Redesigning a minibinder against a putative nickel-responsive regulator

The target is a putative nickel-responsive regulator from the TACK group.

Target sequence: MFFVLRNKSQTLLDPNIEVESMGSIVRVGVTFPSELLSDFDRVITSMGYMSRSKAIQDTVRAFVNRQKWLASVKGKKAGSITMIYNHERRELESDLTVTQHHFGSVICATLHVHLSKDRCLETIAVRGDAEKIKRLVEKLKARRGVEEVRLNIFSI

Starting binder sequence: DKEEEIRELIIESLRYLKDNGKEFEIDFNEDNYSGGEAIEIILEALMGVASEINPELYEKMKKALQ

Predicted complex (target, then binder):
Amino acid sequence: MFFVLRNKSQTLLDPNIEVESMGSIVRVGVTFPSELLSDFDRVITSMGYMSRSKAIQDTVRAFVNRQKWLASVKGKKAGSITMIYNHERRELESDLTVTQHHFGSVICATLHVHLSKDRCLETIAVRGDAEKIKRLVEKLKARRGVEEVRLNIFSI
Amino acid sequence: DKEEEIRELIIESLRYLKDNGKEFEIDFNEDNYSGGEAIEIILEALMGVASEINPELYEKMKKALQ
Repeated sequence: MFFVLRNKSQTLLDPNIEVESMGSIVRVGVTFPSELLSDFDRVITSMGYMSRSKAIQDTVRAFVNRQKWLASVKGKKAGSITMIYNHERRELESDLTVTQHHFGSVICATLHVHLSKDRCLETIAVRGDAEKIKRLVEKLKARRGVEEVRLNIFSI
Repeated sequence: DKEEEIRELIIESLRYLKDNGKEFEIDFNEDNYSGGEAIEIILEALMGVASEINPELYEKMKKALQ
């Protein structure tokens, strides 16, 4: 009885558990909006995938690898930040002004394109410290009305 | 000549936006780059737009900056 809670410490006697976790498969349940999953299935079929699971794994691996790569980017860089947002938010305009005040040192140019009366595409040409550029991206992602923020980093 | 190619891509991009009824404006923060970098800065901003709405032009722009 008193051993039951300590028998997990007997995992010290089974070092193979760590090796098996690297090769083992974990089953998880996830939910998708039905249209998103339907579109995903259509796309991966056209790409020649024979398995939804394989396509999801490849997608998740690519996402993880990109995030690891972005985290490793350091030093002075050039890039562009692209986002789509709705014009209906007045607070968003005020927040953009504050963002330029705090991150103005990396902002070289901002291009605004009016996609429709309600939506704007914005591209920010940036140059400077990669960590400051990444902080700007995270700030923009957190704002209401911003639908998608993409960062492209170019060679310098 | 690379500068000429970049200038032509800028013009092509602005024409594309105009022809498709897309109004736009550009704001520059000239303290953060030199005058010699201005044409590349403009192209880099337009690349962000092209990546969303004109993939063929985006690929041309990528080559010009390589």

All structures and outcomes described here are computed predictions, not measurements.

Trial 1 applies Glu23→Tyr/Glu52→Asp to the starting binder, the first working design. Loop residue Glu23 touches target His114, while helical Glu52 lies against target Thr82 and Leu121 and forms a salt bridge with Arg150. The pair is predicted to reduce affinity sharply. No reliable complex emerges, though the shorter aspartate may sacrifice packing.

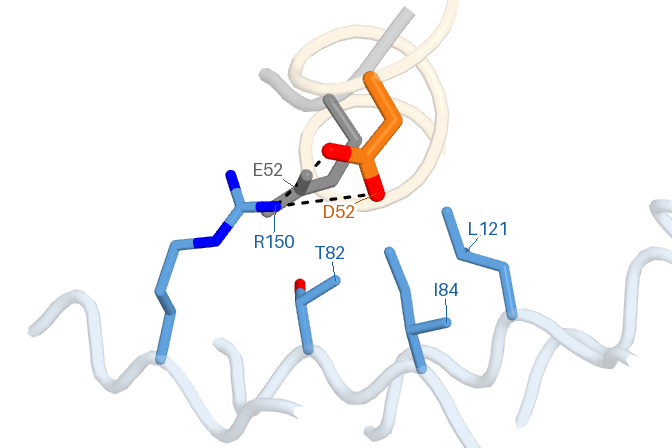
Glu52→Asp near target Thr82, Leu121 and Arg150, with the old side chain gray, the new one orange and target residues blue. Throughout, dashed lines are the polar contacts of just the one model drawn; the text goes by what most predictions agree on, which may be fewer bonds.

Trial 2 makes Asp27→Asn/Ile41→Arg. Asp27, in the binder's strand, shares a backbone hydrogen bond with target Thr110; Ile41, in its second helix, rests against target Cys108 and Arg127. The modelled interface binds far worse. Its geometry is uncertain, but an arginine beside target Arg127 could be repelled.

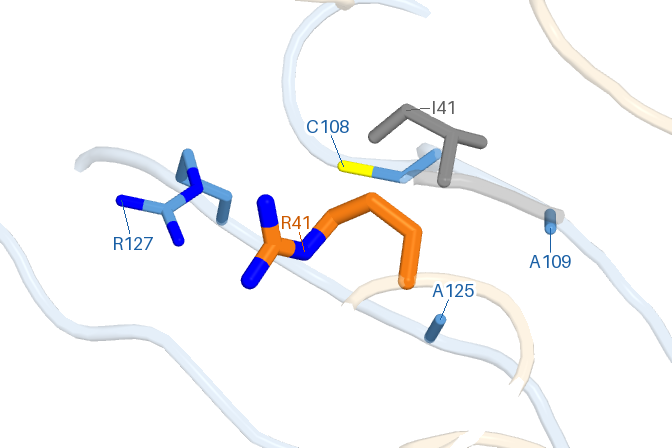
Ile41→Arg near target Cys108 and Arg127.

Trial 3 makes Asn32→Thr/Val49→Leu. Loop residue Asn32 hydrogen-bonds to the target backbone at Gly104 and Ile107, and helical Val49 sits among target Leu111, Val113 and Leu121. The variant is expected to be much less able to bind. It cannot be placed confidently; leucine may be too bulky here.

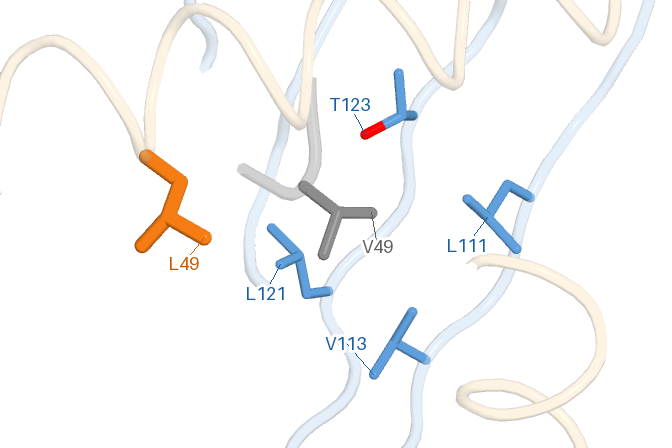
Val49→Leu overlaid on the earlier pose, near target Leu111, Val113 and Leu121.

Trial 4 makes Glu25→Ser/Glu30→Ser/Asn32→Lys. Strand residue Glu25 hydrogen-bonds to target His112 and His114. In the following loop, Glu30 has no steady partner and Asn32 bonds to target Gly104 and Ile107. Predicted binding roughly parallels the working design's. Ser25 keeps only the backbone bond to target His112, and Lys32 bonds to target Ser105 instead, suggesting that the original side chains are dispensable.

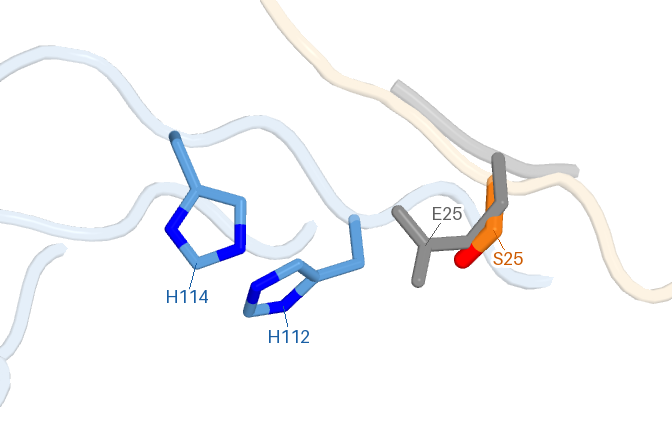
Glu25→Ser near target His112 and His114.

Trial 5 makes Glu23→Arg/Glu25→Lys/Ile41→Ala. The glutamates pair with the target backbone at His114 and His112, and Ile41 contacts target Cys108 and Arg127. Grafting these changes onto the working design loosens its predicted grip. The backbone bonds survive, but Ala41 only grazes target Ala125, and binder Glu40 and Glu44 lose their salt bridges to target Arg127. Lost packing and added positive charge may both contribute.

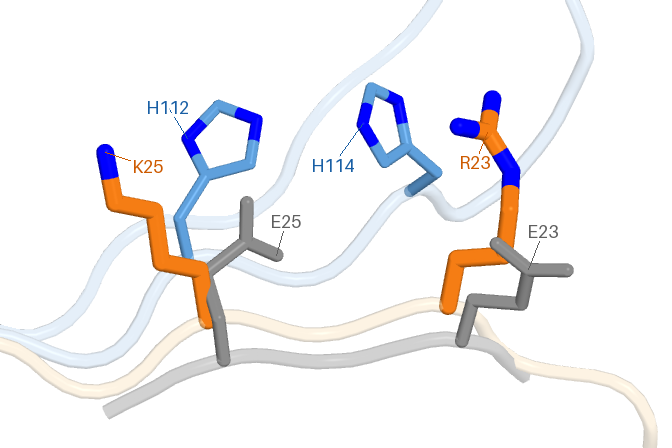
Glu25→Lys/Glu23→Arg near target His112 and His114.

Trial 6 makes Asp27→Lys/Val49→Ala. Asp27 pairs with target Thr110, and Val49 touches target Leu111, Val113 and Leu121. The result is predicted to be a better binder and becomes the working design. Lys27 and Ala49 keep their backbone bonds to target Thr110 and Thr123, although the valine's packing disappears and binder Ala45 and Leu46 ease off target Leu111. The contacts alone do not explain the gain, but a small residue at 49 may help the helix settle, consistent with trial 3.

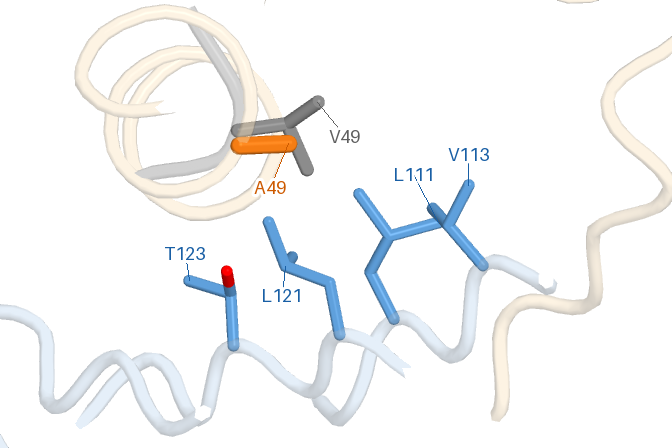
Val49→Ala near target Leu111, Val113, Leu121 and Thr123.

Trial 7 makes Lys27→Ile/Glu37→Lys. Lys27 pairs with target Thr110, and Glu37, in the second helix, forms a salt bridge with target Arg127. Computed affinity falls steeply. Ile27 retains the backbone bond, whereas Lys37 puts a positive charge beside that arginine. Exchanging attraction for repulsion is the likelier cause.

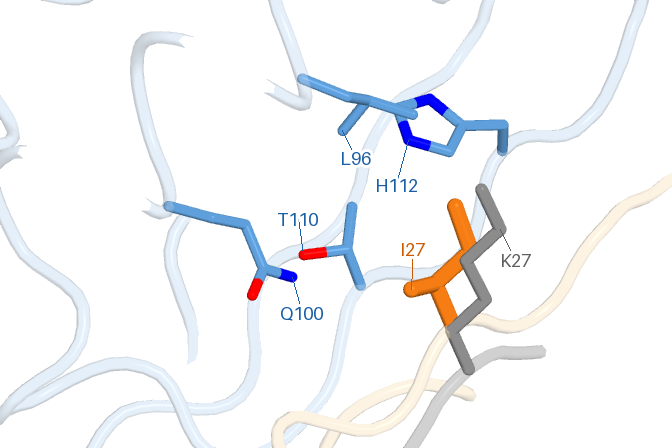
Lys27→Ile near target Gln100, Thr110 and His112.

Trial 8 makes Phe28→Tyr/Glu44→Met/Glu52→Asp. Strand residue Phe28 touches target Ala109, helical Glu44 meets target Arg127 and Phe154, and Glu52 now contacts target Ile84, Leu121 and Arg150. The interface is predicted to bind far worse. Without a dependable structure the cause is unclear, though Asp52 also featured in trial 1.

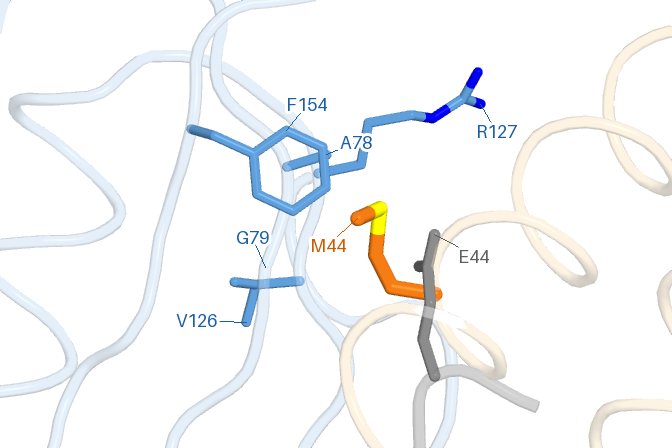
Glu44→Met near target Arg127 and Phe154.

Trial 9 makes Glu25→Arg/Ile26→Ala/Asn32→His. Glu25 pairs with target His112, its strand neighbor Ile26 leans on target Leu111, and Asn32 bonds to target Gly104 and Ile107. The binder is expected to be much less able to bind. No clear pose results; trimming Ile26 plausibly removes hydrophobic support for the strand.

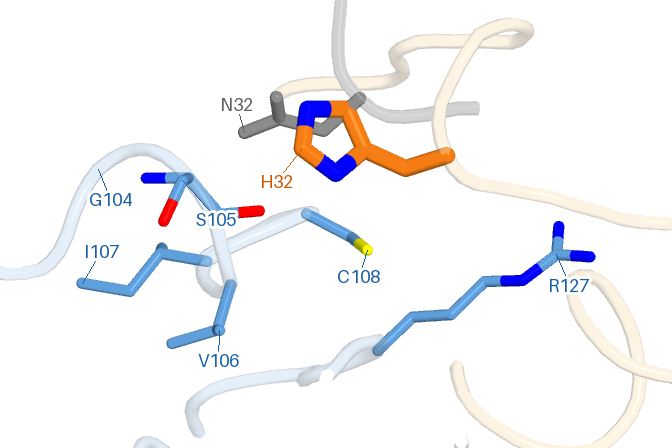
Asn32→His near target Gly104, Ser105 and Ile107.

Trial 10 makes Tyr33→Asn/Glu44→Gln/Ala45→Pro. Loop residue Tyr33 rests on target Cys108, Glu44 meets target Arg127 and Phe154, and Ala45 brushes target Leu111, Thr123 and Ala125. Predicted binding falls far short of the working design's. The arrangement is unresolved, but proline, lacking an amide hydrogen, may disrupt the second helix.

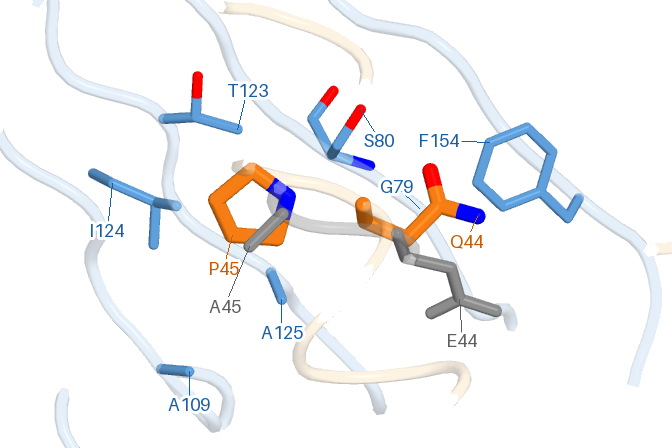
Glu44→Gln/Ala45→Pro overlaid on the earlier pose, near target Thr123, Ala125 and Phe154.

Trial 11 makes Phe24→Leu/Phe28→Val/Met47→Phe. Strand residue Phe24 covers target Leu111 and Val113, Phe28 touches target Ala109, and helical Met47 meets target Phe154. Together the changes greatly loosen the modelled grip. No trustworthy pose remains, perhaps because smaller strand side chains leave the hydrophobic interface underfilled.

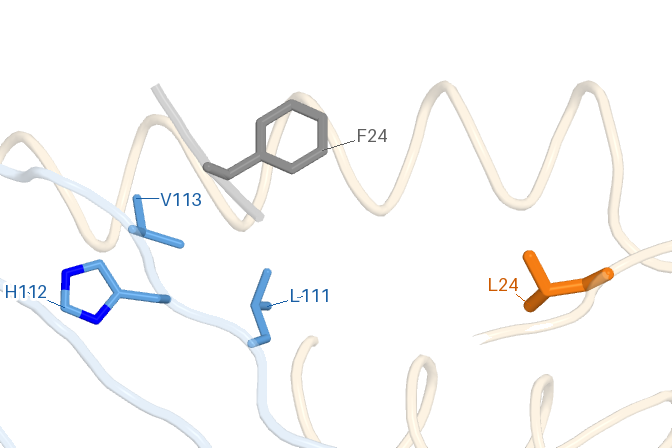
Phe24→Leu overlaid on the earlier pose, near target Leu111 and Val113.

Trial 12 makes Phe24→Thr/Asn32→His/Glu40→Asp. Phe24 covers target Leu111 and Val113, Asn32 bonds to target Gly104 and Ile107, and helical Glu40 scarcely reaches target Arg127. The prediction is a far poorer binder. New contacts cannot be assigned, but small, polar threonine seems a weak substitute for an aromatic ring.

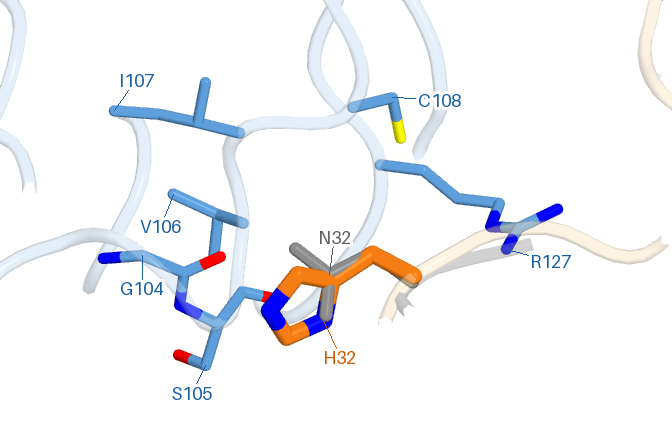
Asn32→His near target Gly104, Ile107 and Cys108.

Trial 13 makes Ile26→Met/Ile41→Leu. Ile26 touches target Leu111, and Ile41 touches target Cys108 and Arg127. The pair is predicted to reduce affinity greatly. The pose becomes uncertain although both residues stay hydrophobic, suggesting that isoleucine's β-branched shape matters at one or both sites.

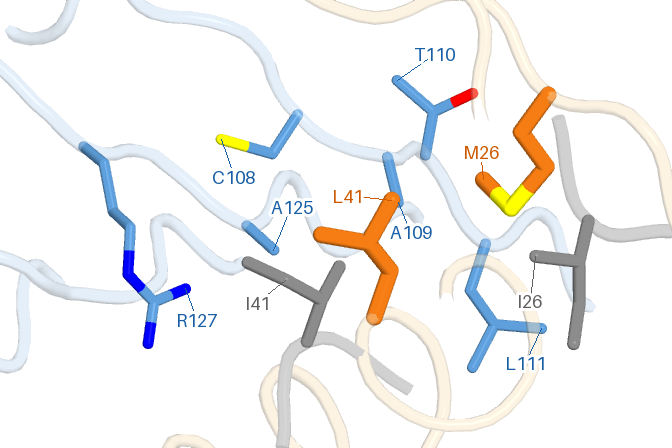
Ile41→Leu/Ile26→Met overlaid on the earlier pose, near target Cys108, Leu111 and Arg127.

Trial 14 makes Glu52→Ile/Ile53→Leu in the second helix. Glu52 touches target Ile84 and Leu121 and pairs with Arg150, but also lies near the target's negative Glu148. Ile53 only skims target Leu115 and Leu121. The modelled interface binds better, and both changes are carried forward. Ile52 keeps the nonpolar contacts, and Leu53 settles against both leucines. Closer packing and relief of repulsion probably outweigh the lost salt bridge.

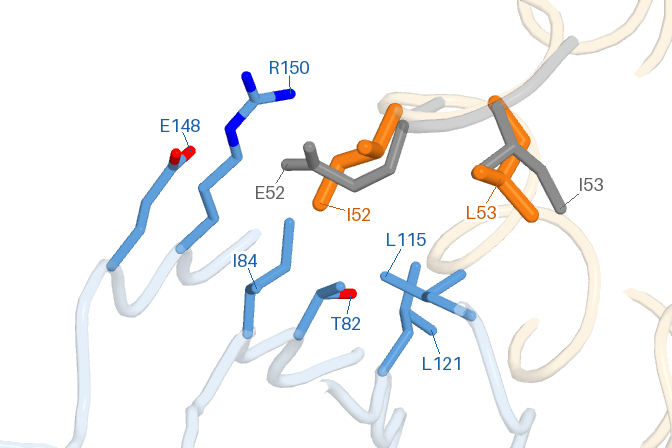
Glu52→Ile/Ile53→Leu near target Ile84, Leu115, Leu121, Glu148 and Arg150.

Trial 15 makes Phe24→Leu/Asn29→Leu/Ile41→Arg. Phe24 covers target Leu111 and Val113, loop residue Asn29 bonds to target Ile107 and Cys108, and Ile41 meets target Cys108 and Arg127. The variant is expected to be far less able to bind. Leu24 misses target Val113, the binder's loop loses hydrogen bonds, and Arg41 sits near the like charge of target Arg127. Repulsion and poorer packing probably combine.

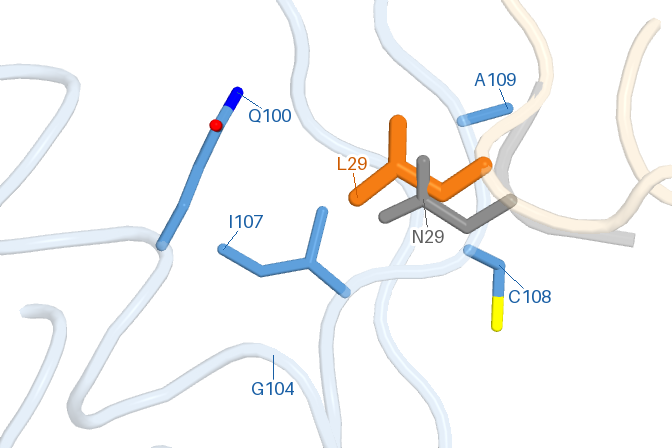
Asn29→Leu near target Gly104, Ile107 and Cys108.

Trial 16 makes Glu23→Pro/Glu25→Ser/Glu44→Tyr. Glu23 and Glu25 pair with the target backbone at His114 and His112, while Glu44 bridges to target Arg127 and touches Phe154. In the prediction this variant outperforms the working design, which it replaces. Both backbone bonds persist, and Tyr44 gives up the salt bridge to lie against target Ala78, Gly79 and Phe154. Binder Leu17, Ala45 and Ser51 gain contacts with target Val113, Leu111 and Asn152, respectively, while binder Lys22 and Asn32 lose some. Ser25 appeared in the neutral trial 4, so the ring's broad surface or stiffening by proline is the likelier benefit.

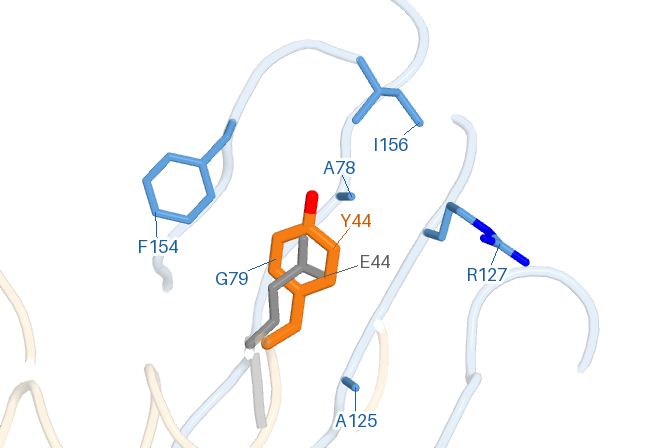
Glu44→Tyr near target Ala78, Gly79, Arg127 and Phe154.

Trial 17 makes Ser25→His/Ile26→Met. Ser25 pairs with target His112, and Ile26 now touches target Ala109 and Leu111. The predicted grip is essentially unchanged, and neither change is kept. His25 preserves the backbone bond, and Met26 still reaches target Leu111. This tolerance hints that Leu41 was the larger problem in trial 13.

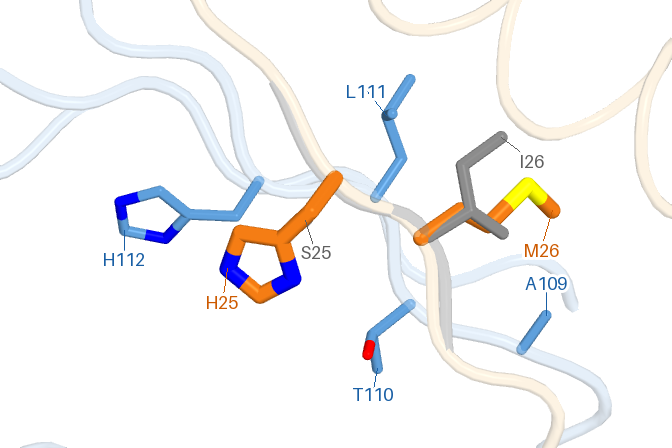
Ser25→His/Ile26→Met near target Ala109, Leu111 and His112.

Trial 18 makes Asn29→Ala/Gly35→Asp. Asn29 hydrogen-bonds to target Gly104, Ile107 and Cys108, while helical Gly35 has no lasting target contact. The binder is predicted to be about as good, so the working design stays. Asp35 finds no steady partner, and Ala29 keeps its packing and backbone bond with target Cys108, which apparently suffice.

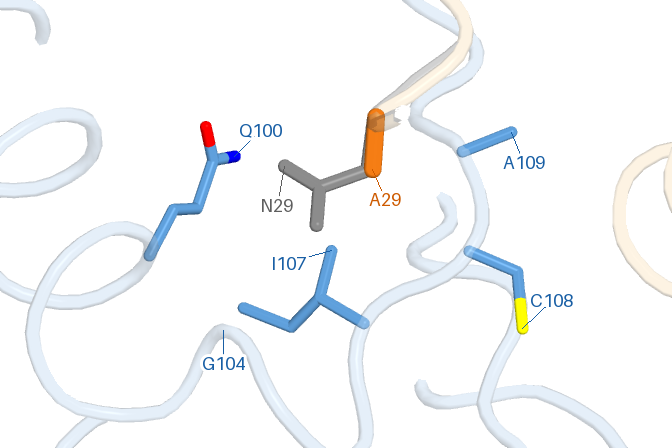
Asn29→Ala near target Gly104, Ile107 and Cys108.

The best design overall comes from trial 16 and carries Glu23→Pro/Glu25→Ser/Asp27→Lys/Glu44→Tyr/Val49→Ala/Glu52→Ile/Ile53→Leu. It is predicted to bind far better than the starting binder, with a confidently modelled interface.

Final sequence: DKEEEIRELIIESLRYLKDNGKPFSIKFNEDNYSGGEAIEIILYALMGAASILNPELYEKMKKALQ

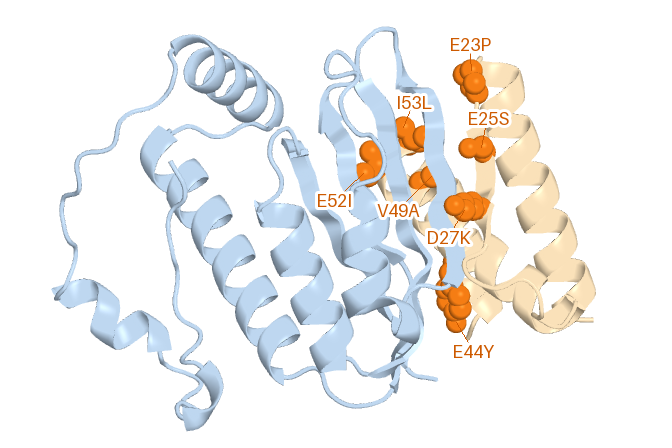
The whole final complex, with the target pale blue, the binder pale orange and side chains that differ from the start as orange spheres.

The predictions favor a binder whose backbone at 23, 25, 27 and 29 pairs with target His114, His112, Thr110 and Cys108. These bonds survive varied side chains. Between them, hydrophobic residues cover target Ala109, Leu111 and Val113: preferably phenylalanine at 24 and 28, and isoleucine or methionine at 26.

Along the binder's second helix, they favor a negative charge at 37 facing target Arg127, isoleucine at 41, tyrosine at 44 beside target Phe154, small residues at 45 and 49, and branched hydrophobic residues at 52 and 53 against target Leu121. Because the changes came in groups, each preference is an inference. The predictions argue against positive charge near target Arg127, proline within this helix, aspartate at 52, added bulk at 49, and shrinking the strand's hydrophobic side chains.